# Mutating a minibinder against tRNA (guanine-N(1)-)-methyltransferase

Our target was tRNA (guanine-N(1)-)-methyltransferase from the Patescibacteria group.

Target sequence: MVLKIEPIYKALKSIKKKKKSRVILFSAGGKTLTQKDLQRLKKYDQLILICGRYEGVDNRVAEHLVDEEISIGSYVLTGGEIPVMVLVDGITRLLPGVLGNLESPKDESFSKETPMGQAELEYPQYTKPEKFKSWKVPEVLLSGNHGKIKEWREKQKKAIRN

Starting binder: GRRRRRSAERILALLQALAAFHDDRAAASSGYEIDIEVIEDDDDDDDIYILVLRIRRRKRRSRDHDQ

In silico complex, binder last:
């Protein structure tokens, strides 16, 4: 059953909006959530997250009542609960001090965005041992040549994106 | 009409635990406060949940005037 617009409108109207507020509808048809979206959305003081169940909501919600429509991927879920947890977890990890290194100084920042940090998430990584069964870590990573390692990692990032 | 929404209760509990976990880990150095409110439509047969996530910058981070 499609969720009706009146209950959604009434619930939204009951919310006291902040200056930097964003109303978001989760749906399979929305724009797929990206790291850039998380960086943008963390800057709002208030996120109002509409979680529909079953077969979705009256389309006039998306047309008139929300600021954006977001998906976490090209699949259908039972409702908006999992997408909401994805967004909340993704945003909170980006806030300074939220997931700090408990072993690090107290004033370090966790929301740094460097090309290197993003690059590490997009290239293959290996651990010890250098050889497991007949499966070897790429020789370049064992070379101690930091320039060639960086070059290799950049090439791997481009290959993965394609 | 249904009176209980097991999924809504589960997600609220998970989100509250997530918020408490982040508060606990961020207590010393965080400039942010995270607050989650669930708004349910109990007057309707349809299952709807509106979650209000508030991300607030606390007052300025602690300064040296504690000394």
């Amino acid at each position: 059953m499609v969720l009706k617009i009146e209950p959604i409108y009434k619930a939204l109207k009951s919310i006291k909006k902040k200056k930097k507020s964003r109303v978001i509808l989760f749906s399979a048809g929305g724009k797929t959530l990206t790291q850039k979206d998380l960086q943008r959305l963390k800057k709002y003081d208030q996120l109002i997250l509409i979680c529909g169940r079953y077969e979705g909501v009256d389309n006039r919600v998306a047309e008139h009542l929300v600021d954006e429509e977001i998906s976490i991927g090209s699949y259908v879920l039972t409702g908006g609960e999992i997408p909401v947890m994805v967004l909340v977890d993704g945003i909170t990890r980006l806030l300074p001090g939220v997931l700090g290194n408990l072993e690090s100084p107290k004033d370090e920042s966790f929301s740094k965005e460097t090309p290197m940090g993003q690059a590490e998430l997009e290239y293959p990584q290996y651990t010890k041992p250098e050889k497991f069964k007949s499966w070897k870590v790429p020789e370049v990573l064992l070379s101690g040549n930091h320039g060639k390692i960086k070059e290799w990692r950049e090439k791997q990032k481009k290959a993965i994106r394609n | 009409g249904r009176r209980r929404r097991r999924s809504a209760e589960r997600i609220l509990a998970l989100l509250q635990a997530l918020a408490a976990f982040h508060d606990d880990r961020a207590a010393a150095s965080s400039g942010y406060e995270i607050d989650i409110e669930v708004i349910e439509d109990d007057d309707d047969d349809d299952d709807i949940y509106i979650l209000v996530l508030r991300i607030r910058r606390r007052k300025r981070r602690s300064r040296d005037h504690d000394q």

Every structure here was predicted, and every verdict on binding was computed from those structures rather than measured.

## Round 1: I11K+L15F+A26Q

We began with three mutations in the binder's helix. The starting design had no reliable pose, so the old residues had no contacts to report. The I11K+L15F+A26Q variant brought no predicted gain and no loss, and we kept the start. Lys11 lay against the target's Glu81, Phe15 against Glu81 and Val84, and Gln26 against Val98, but apparently those contacts were not enough.

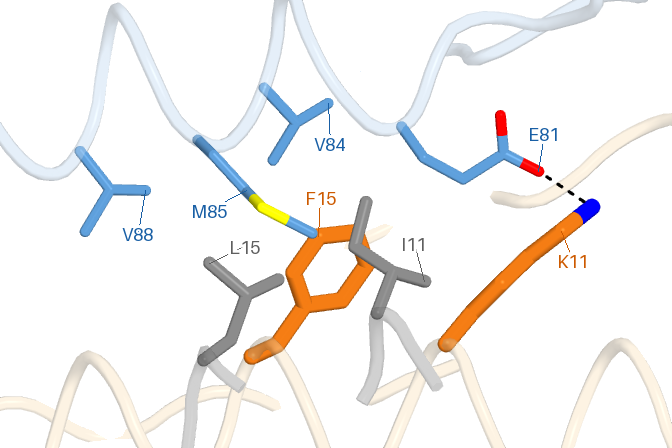
L15F and I11K near the target's Glu81, Val84, Met85 and Val88, with old side chains gray, new ones orange and target residues blue. In every panel, a dashed line is a polar contact in that particular model; the text follows the consensus of the predictions, so the two can differ.

## Round 2: R2I+S29I

Consider R2I+S29I, two loop mutations in that same unplaced binder. Predicted affinity was neither raised nor lowered. The model still could not position the binder with confidence, and we set both aside.

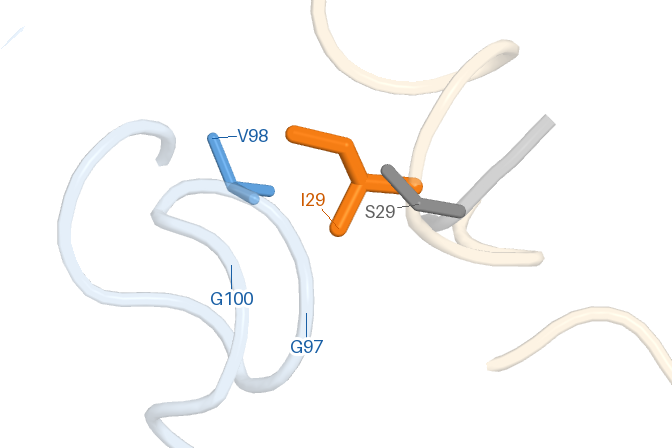
S29I near the target's Gly97, Val98 and Gly100, with the old binder overlaid on the new pose.

## Round 3: I11K+H22E+D43S

Next came two helix positions and one in a loop, again without known contacts. With I11K+H22E+D43S introduced, predicted affinity rose, and this became the best design so far. The binder now had a pose, yet none of the new side chains touched the target consistently, so their contacts did not explain the gain.

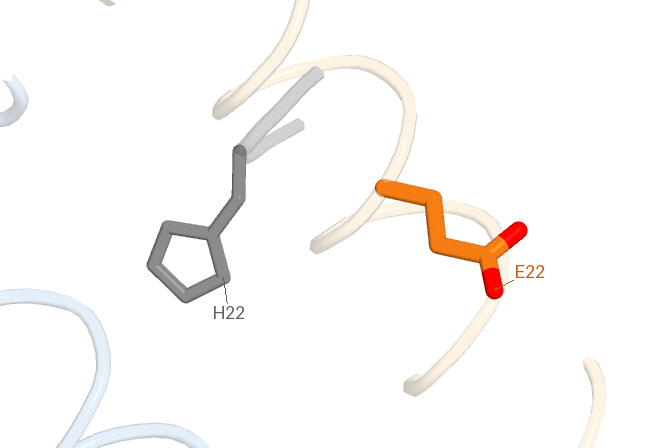
H22E, with the old binder overlaid on the new pose and no target residue close enough to draw.

## Round 4: L51V

Leu51, in the binder's second strand, made a backbone hydrogen bond with the target's Leu49 and rested on Cys51 and Val84. With L51V applied, predicted binding was enhanced, and we carried it forward. Valine kept the backbone bond and nestled against the target's Leu49 and Val84. Its compact, beta-branched shape favors strands, and probably suited this pairing of binder strand with target strand.

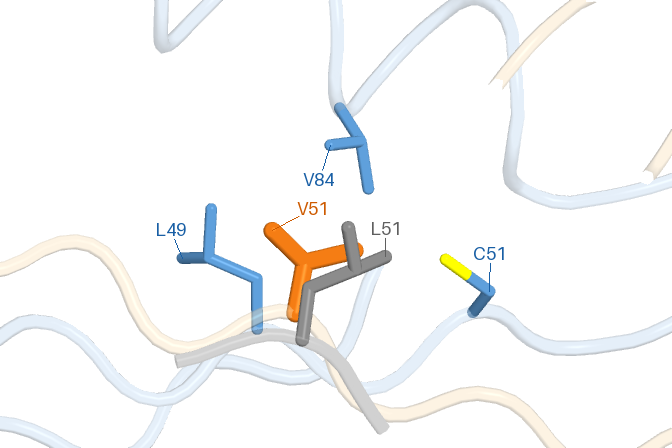
L51V beside the target's Leu49, Cys51 and Val84.

## Round 5: L53A

Along the same strand, Leu53 met the target's Leu47 through both a backbone hydrogen bond and side-chain packing. In silico, the L53A variant's affinity declined relative to the best design so far. The backbone bond survived, but the packing went, as did a salt bridge from the binder's Arg10 to the target's Glu81. New contacts elsewhere, with the target's Val88 and Ile91, did not compensate. Alanine was probably too short to cover this hydrophobic surface.

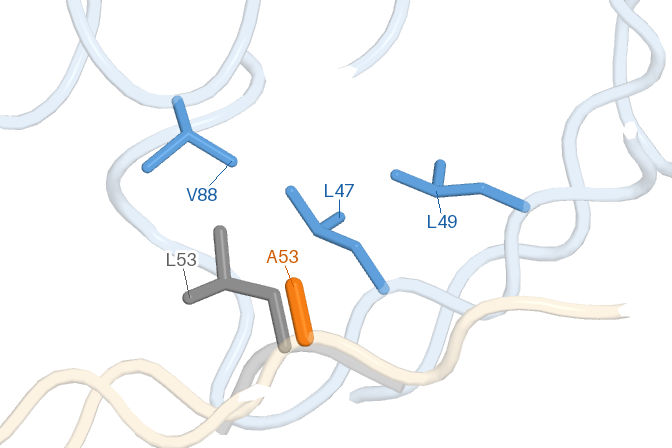
L53A beside the target's Leu47, Leu49 and Val88.

## Round 6: I39R+V51D+L53A

The binder's Ile39, in its first strand, touched the target's Ile15, while Val51 and Leu53 paired with the target's Leu49 and Leu47. The I39R+V51D+L53A variant was one to drop, predicted to bind far worse. No dependable pose remained. This went beyond L53A alone, plausibly because charges had replaced hydrophobic contacts, though we could not separate the arginine's effect from the aspartate's.

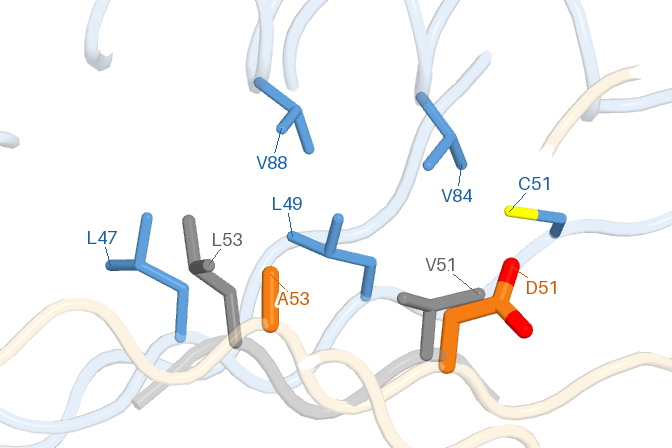
V51D and L53A with the target's Leu47, Leu49, Cys51, Val84 and Val88.

## Round 7: K11N+F21T+R25Y

Back in the helix, Lys11 had no regular partner, Phe21 leaned on the target's Asp89, and Arg25 touched Val98 and hydrogen-bonded to Thr92. For K11N+F21T+R25Y, predicted affinity was lowered. Asn11 gained a hydrogen bond to the target's Glu81, but Thr21 lost contact and Tyr25 kept only Val98. Those losses may have outweighed the gains, which included extra helix packing on the target's Val84 and Met85.

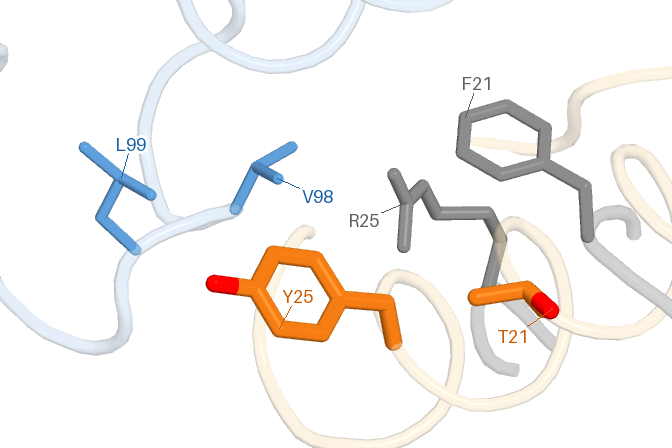
R25Y and F21T with the target's Val98 and Leu99, the old binder overlaid on the new pose.

## Round 8: I50L

The binder's Ile50, in the second strand, sat against the target's Ala11 and Leu12. With I50L introduced, computed affinity held steady, so isoleucine stayed. Leucine also reached the target's Ile15, Ile48 and Ile50, while the binder's Val52 lost Ile15. Either aliphatic shape seemed to serve this patch.

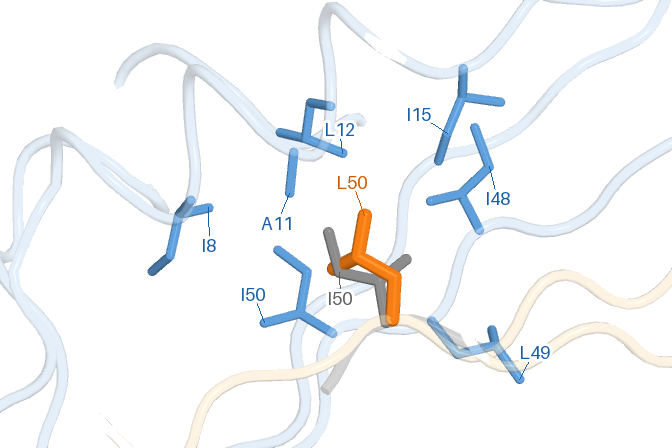
I50L among the target's Ala11, Leu12, Ile15, Ile48 and Ile50.

## Round 9: I34L+Y49I+R54D

In the binder's strands, Ile34 touched the target's Thr92 and Leu95, Tyr49 paired with Cys51 and touched Glu81, and Arg54 sat near the like-charged Lys18. With I34L+Y49I+R54D applied, binding was predicted to be maintained, and we kept none of them. Leu34 and Ile49 preserved the old contacts. Asp54 formed a salt bridge with the target's Lys18 and a hydrogen bond to Gln46, while the binder's Leu14 lost Glu81. Pairing those charges brought no net benefit in this combination.

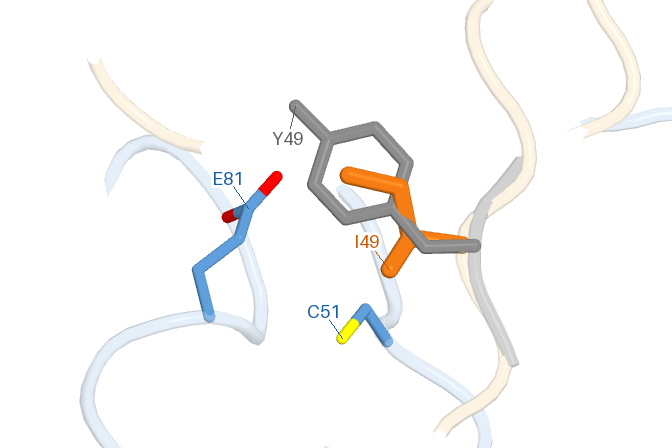
Y49I beside the target's Cys51 and Glu81.

## Round 10: R3D+D46S+R54T

The binder's loop residues Arg3 and Asp46 only grazed the target, both at Met1 and the aspartate also at Leu3 and Arg53. Arg54 still faced the target's Lys18. The R3D+D46S+R54T variant's computed affinity was on par with the best design so far, which we retained. Asp3 and Ser46 made no lasting contact, and Thr54 merely brushed the target's Lys18, Asp45 and Gln46. These positions looked peripheral.

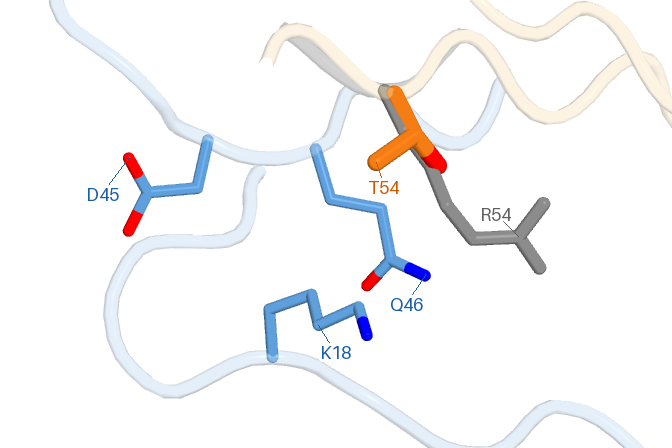
R54T near the target's Lys18, Asp45 and Gln46.

## Round 11: L53K

We returned to the binder's Leu53, the strand partner of the target's Leu47. The L53K variant was a drop, expected to bind far worse. The model lost its confident placement of the binder. Lysine's charged tip probably found no suitable partner on this largely hydrophobic surface.

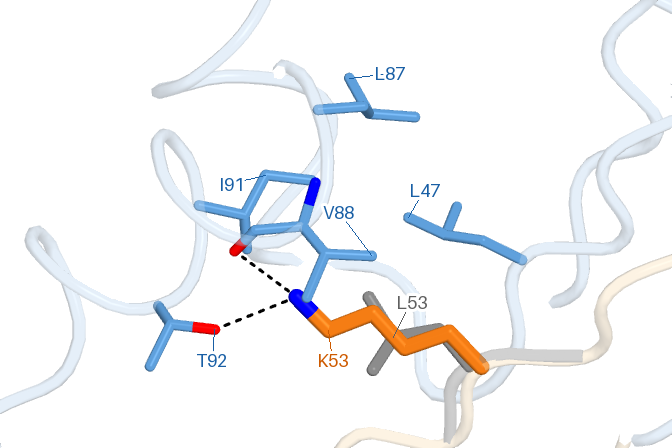
L53K with the target's Leu47, Leu87, Val88, Ile91 and Thr92.

## Round 12: D46R+V52Q+R54Y

Consider D46R+V52Q+R54Y. The binder's Asp46 made only glancing contacts, Val52 touched the target's Ile15 and Gln46, and Arg54 lay near Lys18. Predicted affinity was lowered. Arg46 found no partner, Gln52 still touched the target's Ile15, and Tyr54 rested on Lys18. Both Gln52 and Tyr54 hydrogen-bonded to the target's Gln46. The contacts gave no clear explanation, although a polar group beside Ile15 may have been costly.

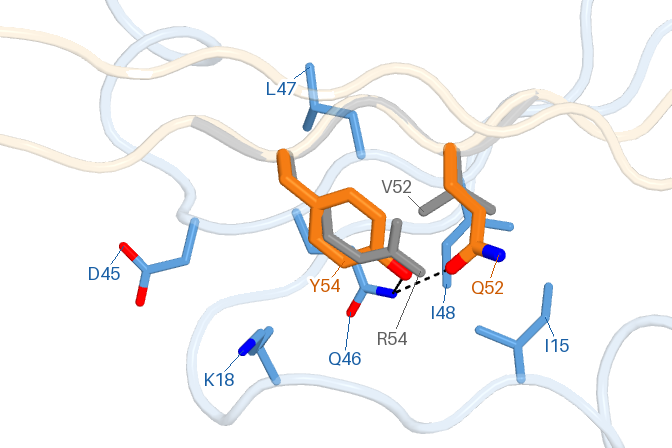
V52Q and R54Y near the target's Ile15, Lys18 and Gln46.

## Round 13: D41G+I50Q

The binder's Asp41, in a loop, skimmed the target's Pro7, and Ile50 lay on Ala11 and Leu12. With D41G+I50Q introduced, predicted affinity fell sharply, and the pose became uncertain. Glutamine likely suited that hydrophobic patch poorly, but glycine could also have loosened the loop.

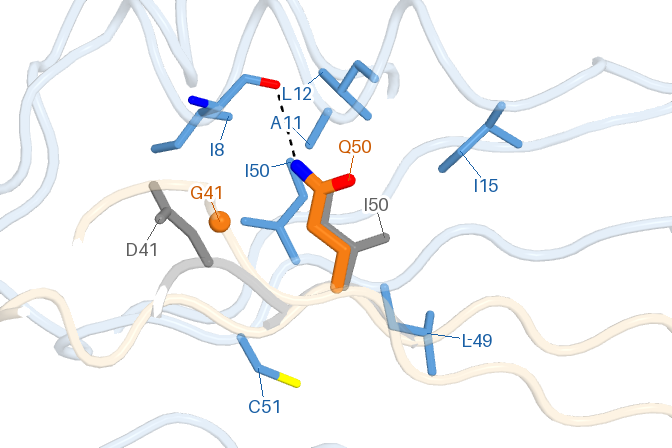
I50Q and D41G with the target's Ile8, Ala11, Leu12, Ile15 and Ile50.

## Round 14: L14N+D45F+I50W

Leu14, in the binder's helix, touched the target's Glu81 and Met85. The binder's Asp45, in a loop, had no stable partner, and Ile50 held its usual patch. With L14N+D45F+I50W applied, modelled binding was reduced. Asn14 kept only the target's Met85, Phe45 reached Met1, and Trp50 spread across Pro7, Ile8, Ala11 and Ile50. The pose shifted, and the binder's Arg10 and Phe21 lost contacts. Tryptophan's bulk was a possible cause, though not an isolated one.

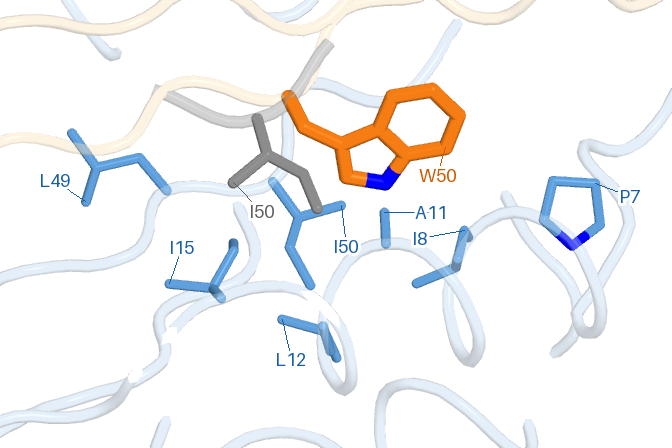
I50W among the target's Pro7, Ile8, Ala11, Leu12 and Ile50.

## Round 15: L14I+R25H+L53R

Here the binder's Leu14 started on the target's Glu81 and Met85, Arg25 on Thr92 and Val98, and Leu53 on Leu47. In silico, the L14I+R25H+L53R variant's affinity matched the best design so far, which stayed. Ile14 kept Met85, and His25 lost contact. The binder's Arg53 retained its backbone bond, lay along the target's Val88 and hydrogen-bonded to Thr92. That polar partner may explain why arginine was tolerated where lysine was not, although the accompanying mutations clouded the comparison.

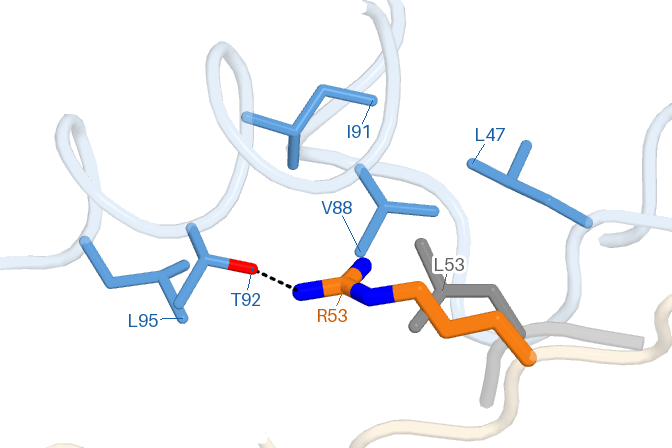
L53R with the target's Leu47, Val88 and Thr92.

## Round 16: R25M+D41V

Arg25 in the binder's helix contacted the target's Thr92 and Val98, while Asp41 just reached Pro7. The R25M+D41V variant was a keeper, predicted to bind better. Met25 kept only Val98, Val41 settled onto the target's Pro7 and Ile8, and the binder's Ala17 gained Met85. Replacing a charge with a hydrophobic contact at position 41 was a plausible reason, but neither mutation was tested alone.

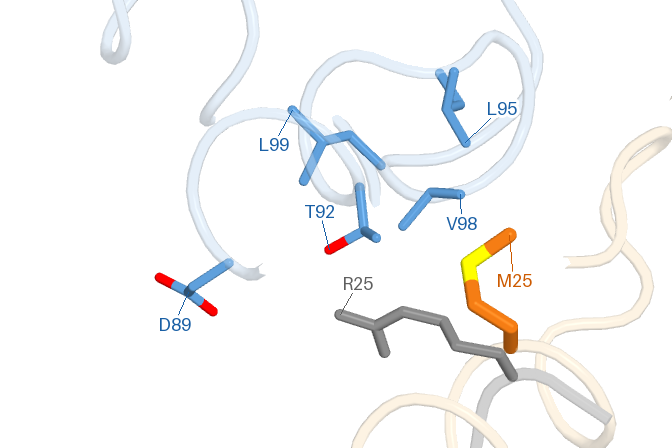
R25M near the target's Asp89, Thr92 and Val98.

## Round 17: K11T+M25R+Y49W

Consider K11T+M25R+Y49W. The binder's Lys11 lacked a steady contact, Met25 touched the target's Val98, and Tyr49 paired with and rested on Cys51. Predicted affinity was raised, and we kept all three. Thr11 met the target's Glu81, and the restored Arg25 formed a salt bridge with Asp89 and a hydrogen bond to Thr92. Trp49 kept only the backbone bond. The binder's Leu15, Leu18 and Glu22 gained packing while Arg10, Ala17 and Phe21 lost some, so the helix may have seated better overall.

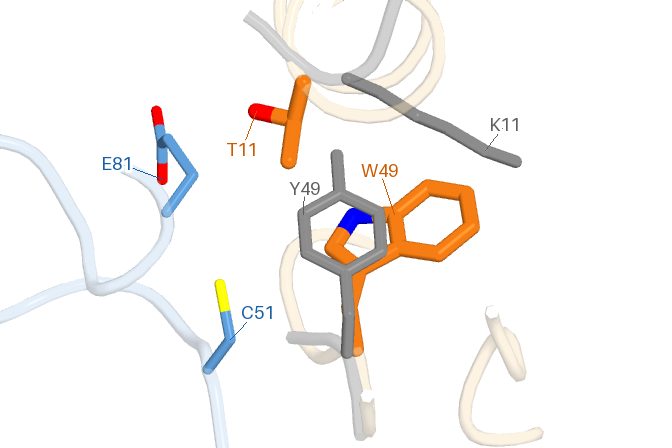
Y49W and K11T beside the target's Cys51 and Glu81.

## What the predictions favored

Round 17 gave the best design overall, with a confident interface and predicted binding far better than the start. Its net mutations were I11T+H22E+D41V+D43S+Y49W+L51V.

Final binder: GRRRRRSAERTLALLQALAAFEDDRAAASSGYEIDIEVIEVDSDDDDIWIVVLRIRRRKRRSRDHDQ

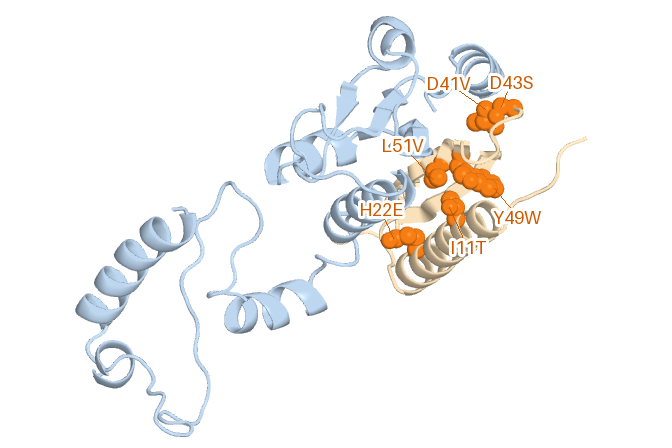
The final complex, with the target pale blue, the binder pale orange and side chains that differ from the start as orange spheres.

The predictions favored a binder strand paired with the target's own. Binder residues 47, 49, 51, 53 and 55 made backbone bonds to the target's Arg53, Cys51, Leu49, Leu47 and Asp45, respectively. Aliphatic side chains suited this strand: isoleucine or leucine at 50 against the target's Ala11 and Leu12, valine at 51 against Val84, valine at 52 against Ile15, and leucine at 53 against Leu47. Nearby, the binder's Ile39 and Val41 covered the target's Ile15 and Pro7.

In the binder's helix, the preferred design laid leucines 14, 15 and 18 along the target's Glu81, Val84, Met85 and Val88, with Glu22 and Arg25 making polar bonds to Thr92 and Arg25 also pairing with Asp89.

The predictions argued against alanine or lysine at binder position 53 and, less certainly because they came in combinations, against charges at 39 and 51, glutamine at 50 or 52, and tryptophan at 50. Removing the like charge near the target's Lys18 showed no predicted benefit, so hydrophobic fit along the paired strand appeared to matter more.